# A minibinder for a bacterial L,D-transpeptidase domain

The site on this target, a bacterial protein containing an L,D-transpeptidase catalytic domain, posed a problem of mixed chemistry. It combined the edge of a β-sheet, patches of hydrophobic side chains and loops rich in acidic residues. A binder covering such a surface has to shield the nonpolar parts while supplying new partners for the polar groups that it takes away from water.

Target sequence: MRCALGKGGVIASADKREGDLRSPLGMWPVRYVWYRPDRLPVPETVLPVKALSPDDGWCDDVESDLYNLPIKRPFVGSHETLWRDDHVYDLIVVLGHNDDPPVKGLGSAIFLHLAREDYSGTEGCVALSLDHLRELLKTADAETYIEIVV

Starting binder, 93 residues: MVKVRAGKATPDVRLLFKLIRLLRKMGKMVEEAEKLIVMPPEEGLRKGEKVLKEGYEKLSPEVKRVFREEYEAMKREMRRQIRRLRRKLRRAQ

Modelled complex:
Amino acid sequence: MRCALGKGGVIASADKREGDLRSPLGMWPVRYVWYRPDRLPVPETVLPVKALSPDDGWCDDVESDLYNLPIKRPFVGSHETLWRDDHVYDLIVVLGHNDDPPVKGLGSAIFLHLAREDYSGTEGCVALSLDHLRELLKTADAETYIEIVV
Amino acid sequence: MVKVRAGKATPDVRLLFKLIRLLRKMGKMVEEAEKLIVMPPEEGLRKGEKVLKEGYEKLSPEVKRVFREEYEAMKREMRRQIRRLRRKLRRAQ
Repeated sequence: MRCALGKGGVIASADKREGDLRSPLGMWPVRYVWYRPDRLPVPETVLPVKALSPDDGWCDDVESDLYNLPIKRPFVGSHETLWRDDHVYDLIVVLGHNDDPPVKGLGSAIFLHLAREDYSGTEGCVALSLDHLRELLKTADAETYIEIVV
Repeated sequence: MVKVRAGKATPDVRLLFKLIRLLRKMGKMVEEAEKLIVMPPEEGLRKGEKVLKEGYEKLSPEVKRVFREEYEAMKREMRRQIRRLRRKLRRAQ
């Protein structure tokens, strides 16, 4: 399926580091879904679903004990804001990359999310069209994984 | 060309995901464990037993006590799954 990947291309998961702008090769379980309730209807999925709020963020601070975990803003430390002005985080699927527990510095915030119109590269996430992401979510469950391969 | 696709985890793949979680909690051999997930399932599980043992043996005695039950349970589950795969392969012949 058509997608955008990290601007730096792909990388073996063992070599991935925070800030490398690369998407990790491998098989990544799907975990749960965030969506913009002001922009989209509740996704059709059996996966757990959370509605985004303006104060939702995601910690990417390599020195934080909350590294690669969701957080609430204001937050002391480096983090992403999930409530964006653009549309790329209108629908997010959290993947099981460097989670449960996270290891500091080995990569954070590897999601499926929406592609820009030009499919420009991401900072490491996998970006899909809204239609493709919706089709994935209709059939995805706790046994589903995303595979990134050469 | 890089490809992205969705798949469903077989029992073998689910067990490898559990192994990765345990090794992450132990803080040992995580990079080696992540390489196993893209191998053929039987090979991944066989190598997984080695990786699990190596990770456990690198723990201090105190930490070994913390993980002993989980380690032994994972070993048993991996062996059981390897036997199941071998039986399926023989019947398919």

All structures and binding outcomes here were computational predictions, and none was measured in an assay.

In the starting model, the binder's first strand paired with the target strand running from Glu143 to Val149. Its first helix lay across target Met27 and Pro29 and reached the loop around Asp100. Each mutant was made from the current lead, initially the starting design, and compared with it.

## The paired strand and the adjoining helix

With Arg5Ser+Lys8Leu, predicted affinity for the target fell sharply. Both positions lay on the binder's strand. Arg5 had shared a backbone hydrogen bond and a salt bridge with target Glu147, while Lys8 had formed a salt bridge with target Asp141 and hydrogen bonds to Thr144 and the Thr139 backbone. The mutant could not be placed reliably on the target. Removing positive charges from beside these acids was a plausible cause, but the two replacements could not be assessed separately.

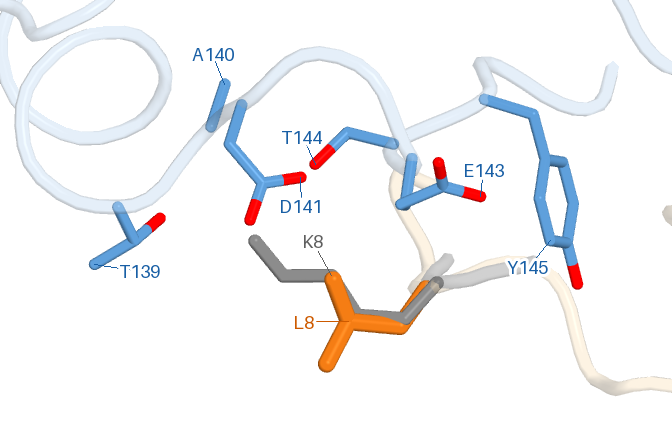
Lys8Leu near target Thr139, Asp141 and Thr144, with the old side chain in gray, the new one in orange and target residues in blue. In every panel, a dashed line is a polar contact in that particular model; the text counts only contacts that most of the models share.

The Gly7Phe mutant was judged far worse than the current lead in predicted binding. Binder Gly7 had made a backbone hydrogen bond to target Tyr145 in the middle of the strand pairing, and with phenylalanine there, no dependable complex emerged. Glycine takes up almost no room and tolerates unusual backbone angles, so a ring may have crowded the pairing or distorted the strand.

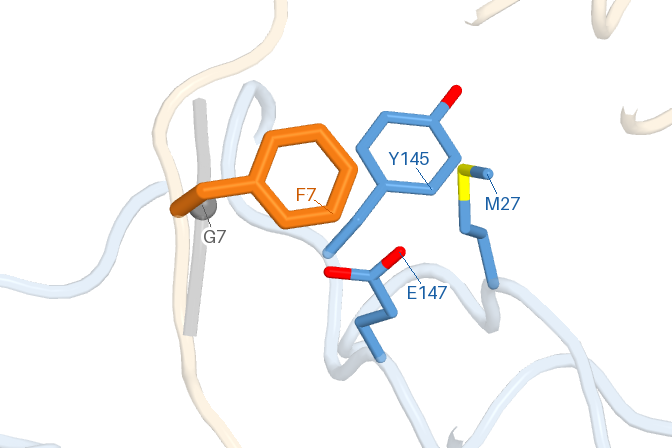
Gly7Phe beside target Met27, Tyr145 and Glu147.

With Ala6Leu+Ala9Asp in place, the target was predicted to be engaged far less well. Binder Ala6 had grazed target Leu136, Thr144, Tyr145 and Ile146. Ala9, just past the strand, had rested against target Tyr145 and hydrogen-bonded to Glu143 through the backbone. The mutant's position on the target was uncertain. Leucine may have fitted poorly, or aspartate may have been repelled by Glu143, and this pair could not distinguish the two.

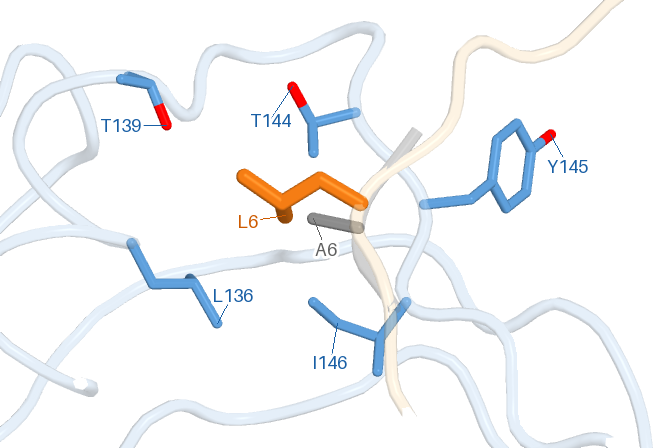
Ala6Leu among target Leu136, Thr144, Tyr145 and Ile146.

Arg14Lys+Arg21Glu, in the binder's first helix, strongly disfavored binding in the model. Arg14 had lain against target Glu143 and Arg21 against target Asp100, each forming a salt bridge. No trustworthy arrangement was found for the mutant. Lysine kept the charge but gave up arginine's broad hydrogen-bonding group, while glutamate set one acid opposite another. Either change could have contributed.

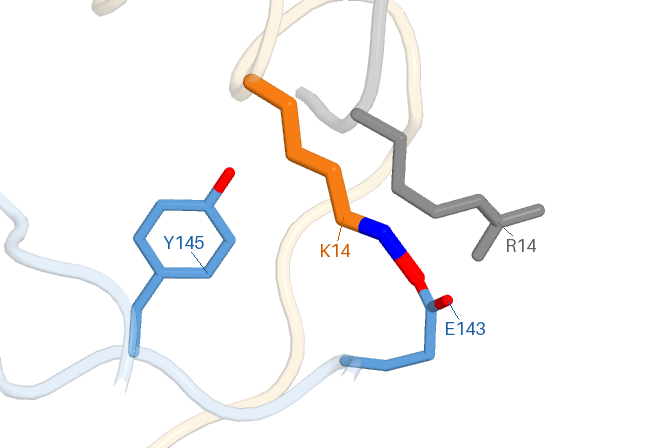
Arg14Lys near target Glu143 and Tyr145.

On replacing glycine in Gly7Tyr, expected affinity dropped steeply. The complex, including the backbone link from this binder position to target Tyr145, was no longer predicted with confidence. Tyrosine's hydroxyl offered no rescue relative to phenylalanine, which suggested that the trouble lay in aromatic bulk or in the loss of glycine's flexibility.

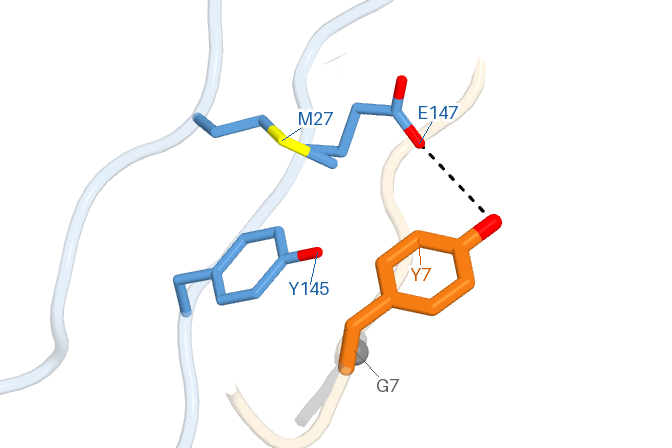
Gly7Tyr beside target Met27, Tyr145 and Glu147.

The Ala6Gln mutant was compared with the current lead, and its computed binding was much poorer. The binder's alanine had made only light contact around target Leu136 and Ile146, yet glutamine left the binding mode unresolved. This single replacement suggested that the spot suited a methyl group closely, and that sparse contacts did not imply spare room for a long polar side chain.

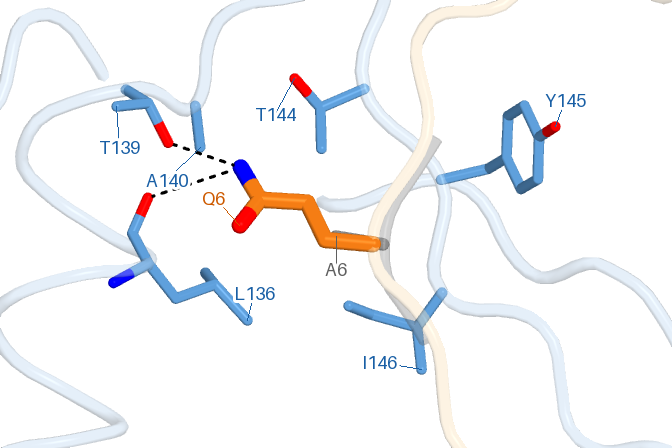
Ala6Gln near target Leu136, Thr139, Thr144 and Ile146.

## Around target Met27 and the sheet edge

Carrying Lys3Ile+Val13Leu, the binder was predicted to engage the target about as well as the current lead did. Ile3 kept the strand's backbone hydrogen bond to target Val149, which did not require a lysine side chain. In the first helix, Leu13 retained valine's contact with target Met27 and also reached Tyr145. Binder Glu34 newly met target Ala14, and binder Ile37 met target Trp28. These additions brought no clear net benefit, and the pair was not kept.

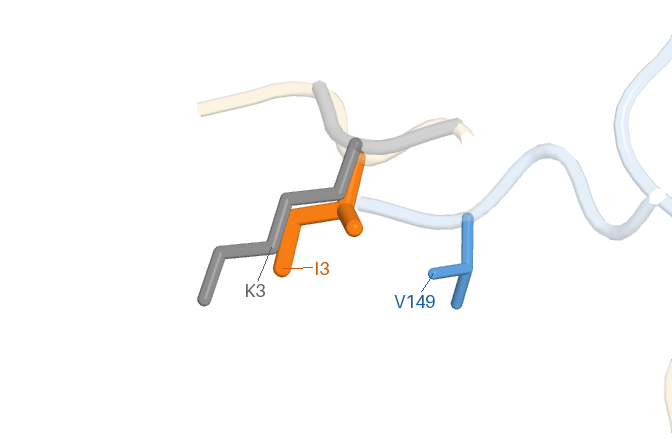
Lys3Ile next to target Val149.

Phe17Tyr, in the binder's first helix, weighed heavily against predicted binding. Phe17 had sat on the hydrophobic patch formed by target Met27 and Pro29, whereas the mutant had no convincing docked structure. The only chemical difference was a hydroxyl, which may have lacked space or been buried without a hydrogen-bonding partner.

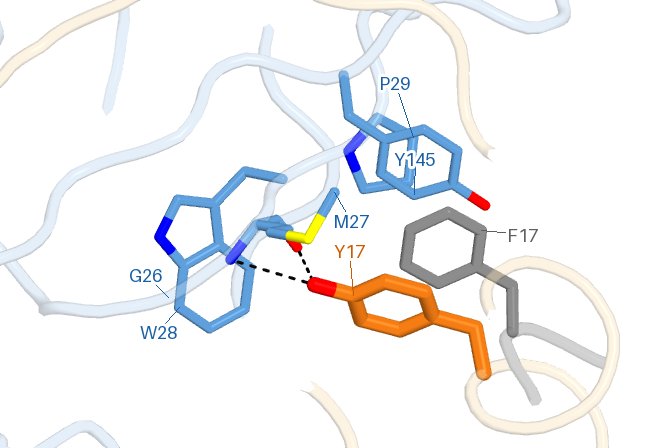
Phe17Tyr against target Met27, Trp28, Pro29 and Tyr145.

With Ala6Gly, affinity was expected to decrease greatly. Deleting the binder methyl group near target Leu136 and Ile146 again left no reliable complex. Since both larger and smaller residues had fared badly, alanine probably filled a small space while keeping the strand more ordered than glycine could.

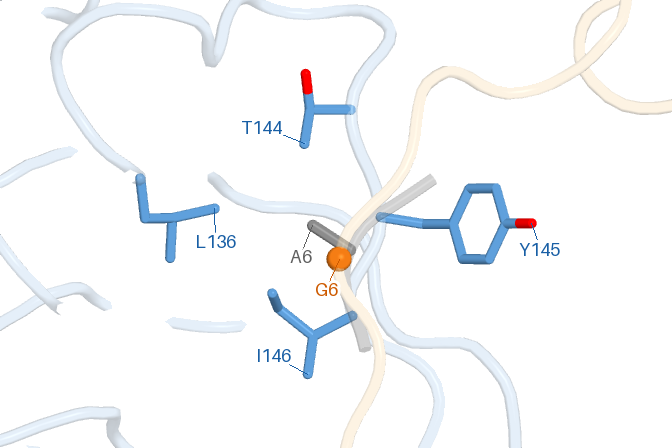
Ala6Gly facing target Leu136, Thr144, Tyr145 and Ile146.

The Arg14Gly mutant was judged to have far weaker predicted binding than the current lead. Glycine removed the binder side chain that had lain along target Glu143 and paired with its charge, and the mutant could not be docked with any certainty. Glycine also tends to destabilize helices, so the penalty may have reflected both the missing interaction and a looser first helix.

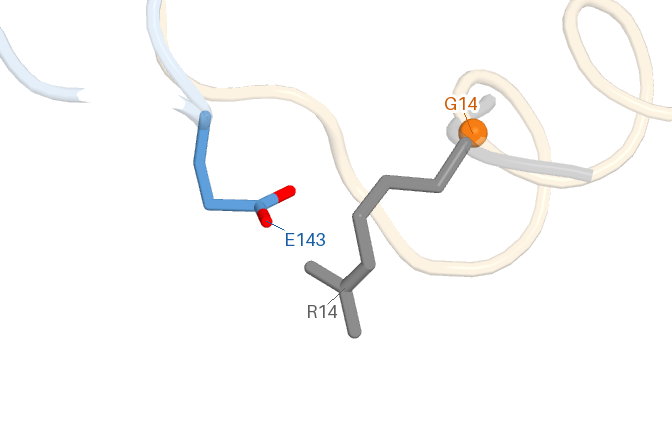
Arg14Gly opposite target Glu143.

## The helices facing target Val103 and Ala14

With Gly27Ile in place, the modelled binder engaged the target better than the current lead did. Binder Gly27, in the first helix, had made no consistent target contact, but isoleucine reached target Val103. Binder Val13 and Phe17 also gained contact with target Tyr145, and binder Lys28 with target Pro101. In exchange, binder Arg14, Glu31 and Ile37 stopped packing against target Glu143, Ala14 and Met27, respectively. The gain plausibly came from covering a hydrophobic side chain and replacing a glycine within a helix. This mutant became the current lead.

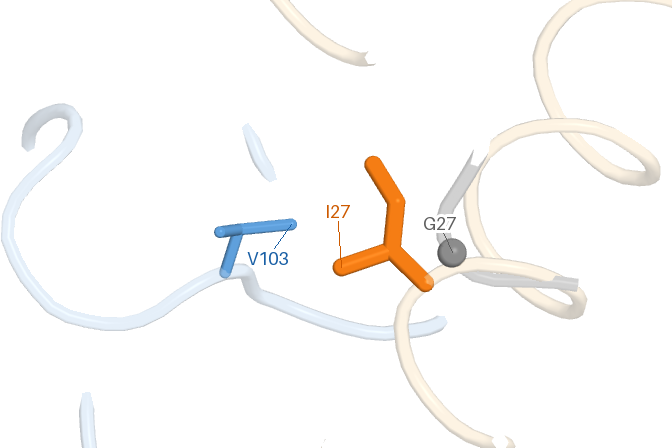
Gly27Ile beside target Val103.

Ala73Gly, in the binder's third helix, favored predicted binding. Ala73 had pressed against target Ala14, which glycine only brushed. In the first helix, binder Arg24 gained contact with target Val103 and lost its hydrogen bond to Asn98, binder Lys25 met target Pro101, and binder Lys28 hydrogen-bonded to the target Pro102 backbone. The local change alone did not explain the improvement, though removing the methyl may have let the binder settle closer to that loop. The replacement was carried forward alongside Gly27Ile.

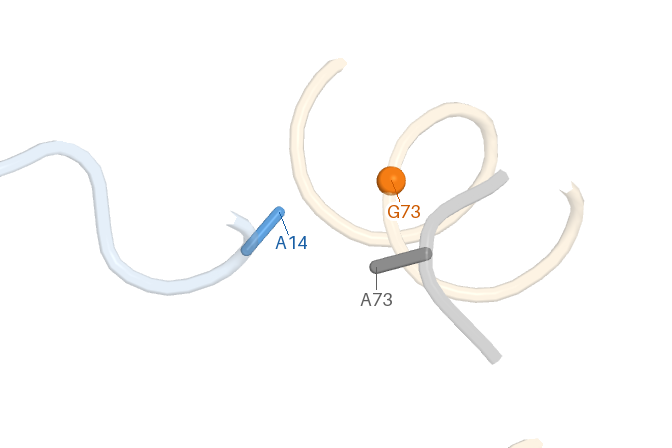
Ala73Gly next to target Ala14.

## The strand and the target's polar loops

With Val2Ile, affinity was predicted to stay about the same. This residue, just before the binder's strand, touched target Leu5 and Val10 in both versions. The patch apparently accepted either branched hydrophobic side chain, and the extra carbon found no new partner. The current lead kept valine.

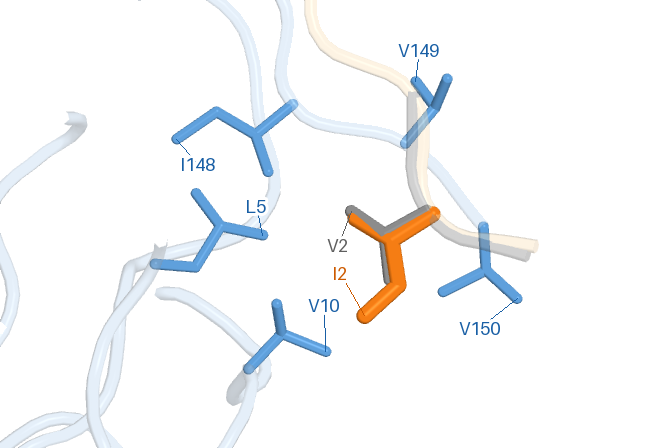
Val2Ile among target Leu5, Val10, Ile148 and Val150.

The Arg21Leu+Glu77Val mutant was judged much worse than the current lead in modelled binding. Binder Arg21 had formed a salt bridge with target Asp100. Binder Glu77, in the third helix, had formed another with target Arg17 while resting on Leu106. No credible placement was obtained for the mutant. Neither hydrophobic residue could pair with a charge, a likely liability, although their separate effects remained unknown.

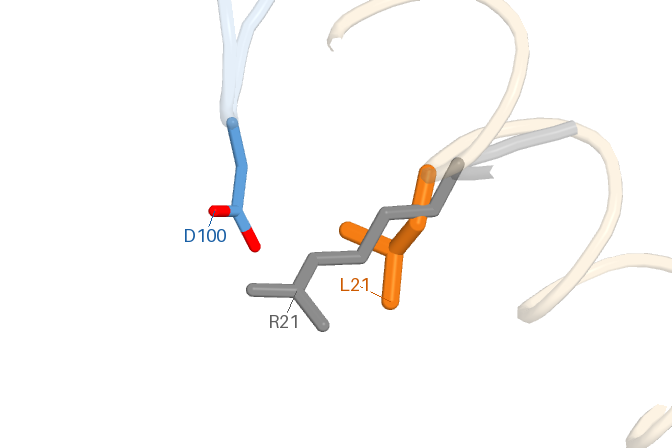
Arg21Leu near target Asp100, with the mutant laid onto the earlier design's pose.

With Lys28Leu in place, the target was predicted to be engaged less well than by the current lead. Leucine preserved this first-helix position's contact with target Pro101 but could not make lysine's hydrogen bond to the Pro102 backbone. Binder Glu31 also lost contact with target Val103. Lysine seemed to suit this loop because it offered both a nonpolar stem and a polar tip. The replacement was dropped.

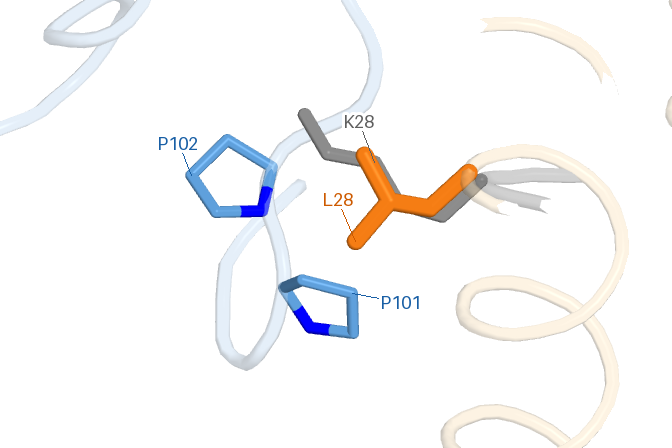
Lys28Leu beside target Pro101 and Pro102.

Lys8Asp, on the binder's strand, was predicted to disfavor binding severely. Lysine had bridged to target Asp141 and hydrogen-bonded to Thr144 and the Thr139 backbone, whereas the mutant had no well-defined bound position. Like leucine in the earlier double mutant, aspartate lacked the amino group for these interactions, and it probably added repulsion from Asp141.

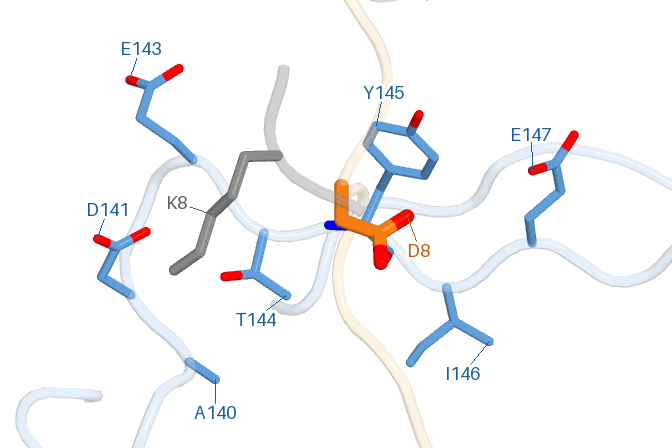
Lys8Asp near target Asp141, Glu143 and Thr144, with the mutant laid onto the earlier design's pose.

With Ile37Leu+Gln81Arg, predicted affinity increased. Binder position 37, in a loop, made no lasting target contact with either side chain. In the third helix, Gln81 had only skimmed target Val103, while arginine donated a hydrogen bond to the target Lys104 backbone. Binder Glu31 lost its contact with target Val103. Arginine's longer reach was a plausible explanation, but neither replacement was tried alone. Both entered the current lead.

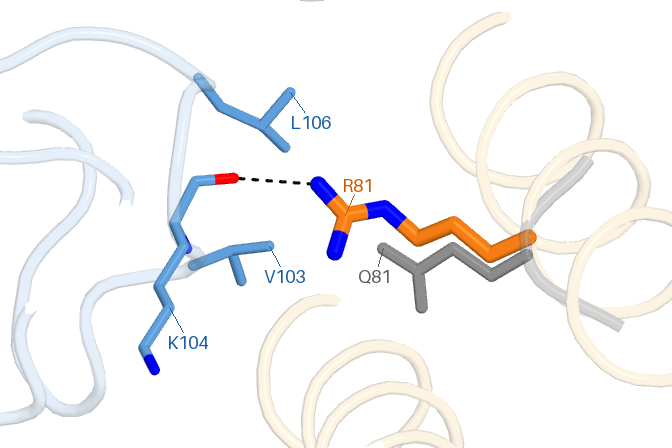
Gln81Arg near target Val103, Lys104 and Leu106.

The Lys28Ser+Glu77Asp mutant was judged far below the current lead in computed binding. Binder Ser28 hardly reached target Pro101 and lacked the hydrogen bond to Pro102. Binder Asp77 kept glutamate's charge but held neither the salt bridge with target Arg17 nor the contact with Leu106. Binder Arg21 also lost a hydrogen bond to the target Asp100 backbone, and Arg24 lost its links to target Asp99 and the Pro101 backbone. Both new side chains were probably too short, though the penalty could not be divided between them. The current lead was retained.

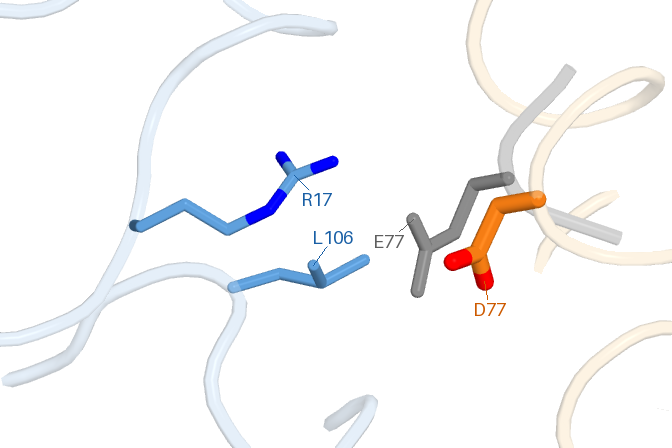
Glu77Asp near target Arg17 and Leu106.

## The whole interface

The best design overall carried Gly27Ile+Ile37Leu+Ala73Gly+Gln81Arg. Its predicted binding was far better than that of the starting design, and its interface was modelled with confidence.

Final binder: MVKVRAGKATPDVRLLFKLIRLLRKMIKMVEEAEKLLVMPPEEGLRKGEKVLKEGYEKLSPEVKRVFREEYEGMKREMRRRIRRLRRKLRRAQ

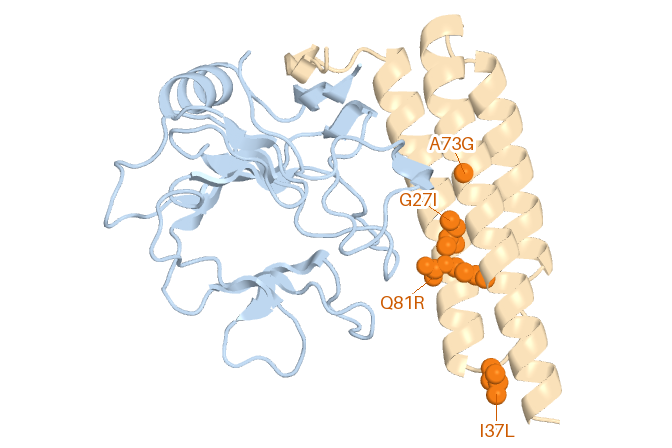
The final complex, with the target in pale blue, the binder in pale orange and the side chains that differ from the start as orange spheres.

The predictions favored a binder strand paired along target Glu143 to Val149, with alanine at binder position 6 and glycine at 7. Hydrophobic side chains belonged at binder position 2 against target Leu5 and Val10, at 13 and 17 over target Met27 and Tyr145, and at 27 against target Val103. Positions 2, 3 and 13 tolerated the replacements tried, and glycine was preferred to alanine at 73, opposite target Ala14.

Around these contacts, the models favored long charged side chains. Binder Lys8 faced target Asp141, Arg14 faced Glu143, and Lys28 reached the Pro102 backbone. Binder Arg5, Arg21, Glu77 and Arg81, opposite target Glu147, Asp100, Arg17 and the Lys104 backbone, fitted the same pattern, although they were changed only in double mutants. The predictions argued against resizing binder Ala6, placing a ring at position 7, adding a hydroxyl to Phe17, or shortening, neutralizing or reversing the charged side chains that reached the target's polar groups.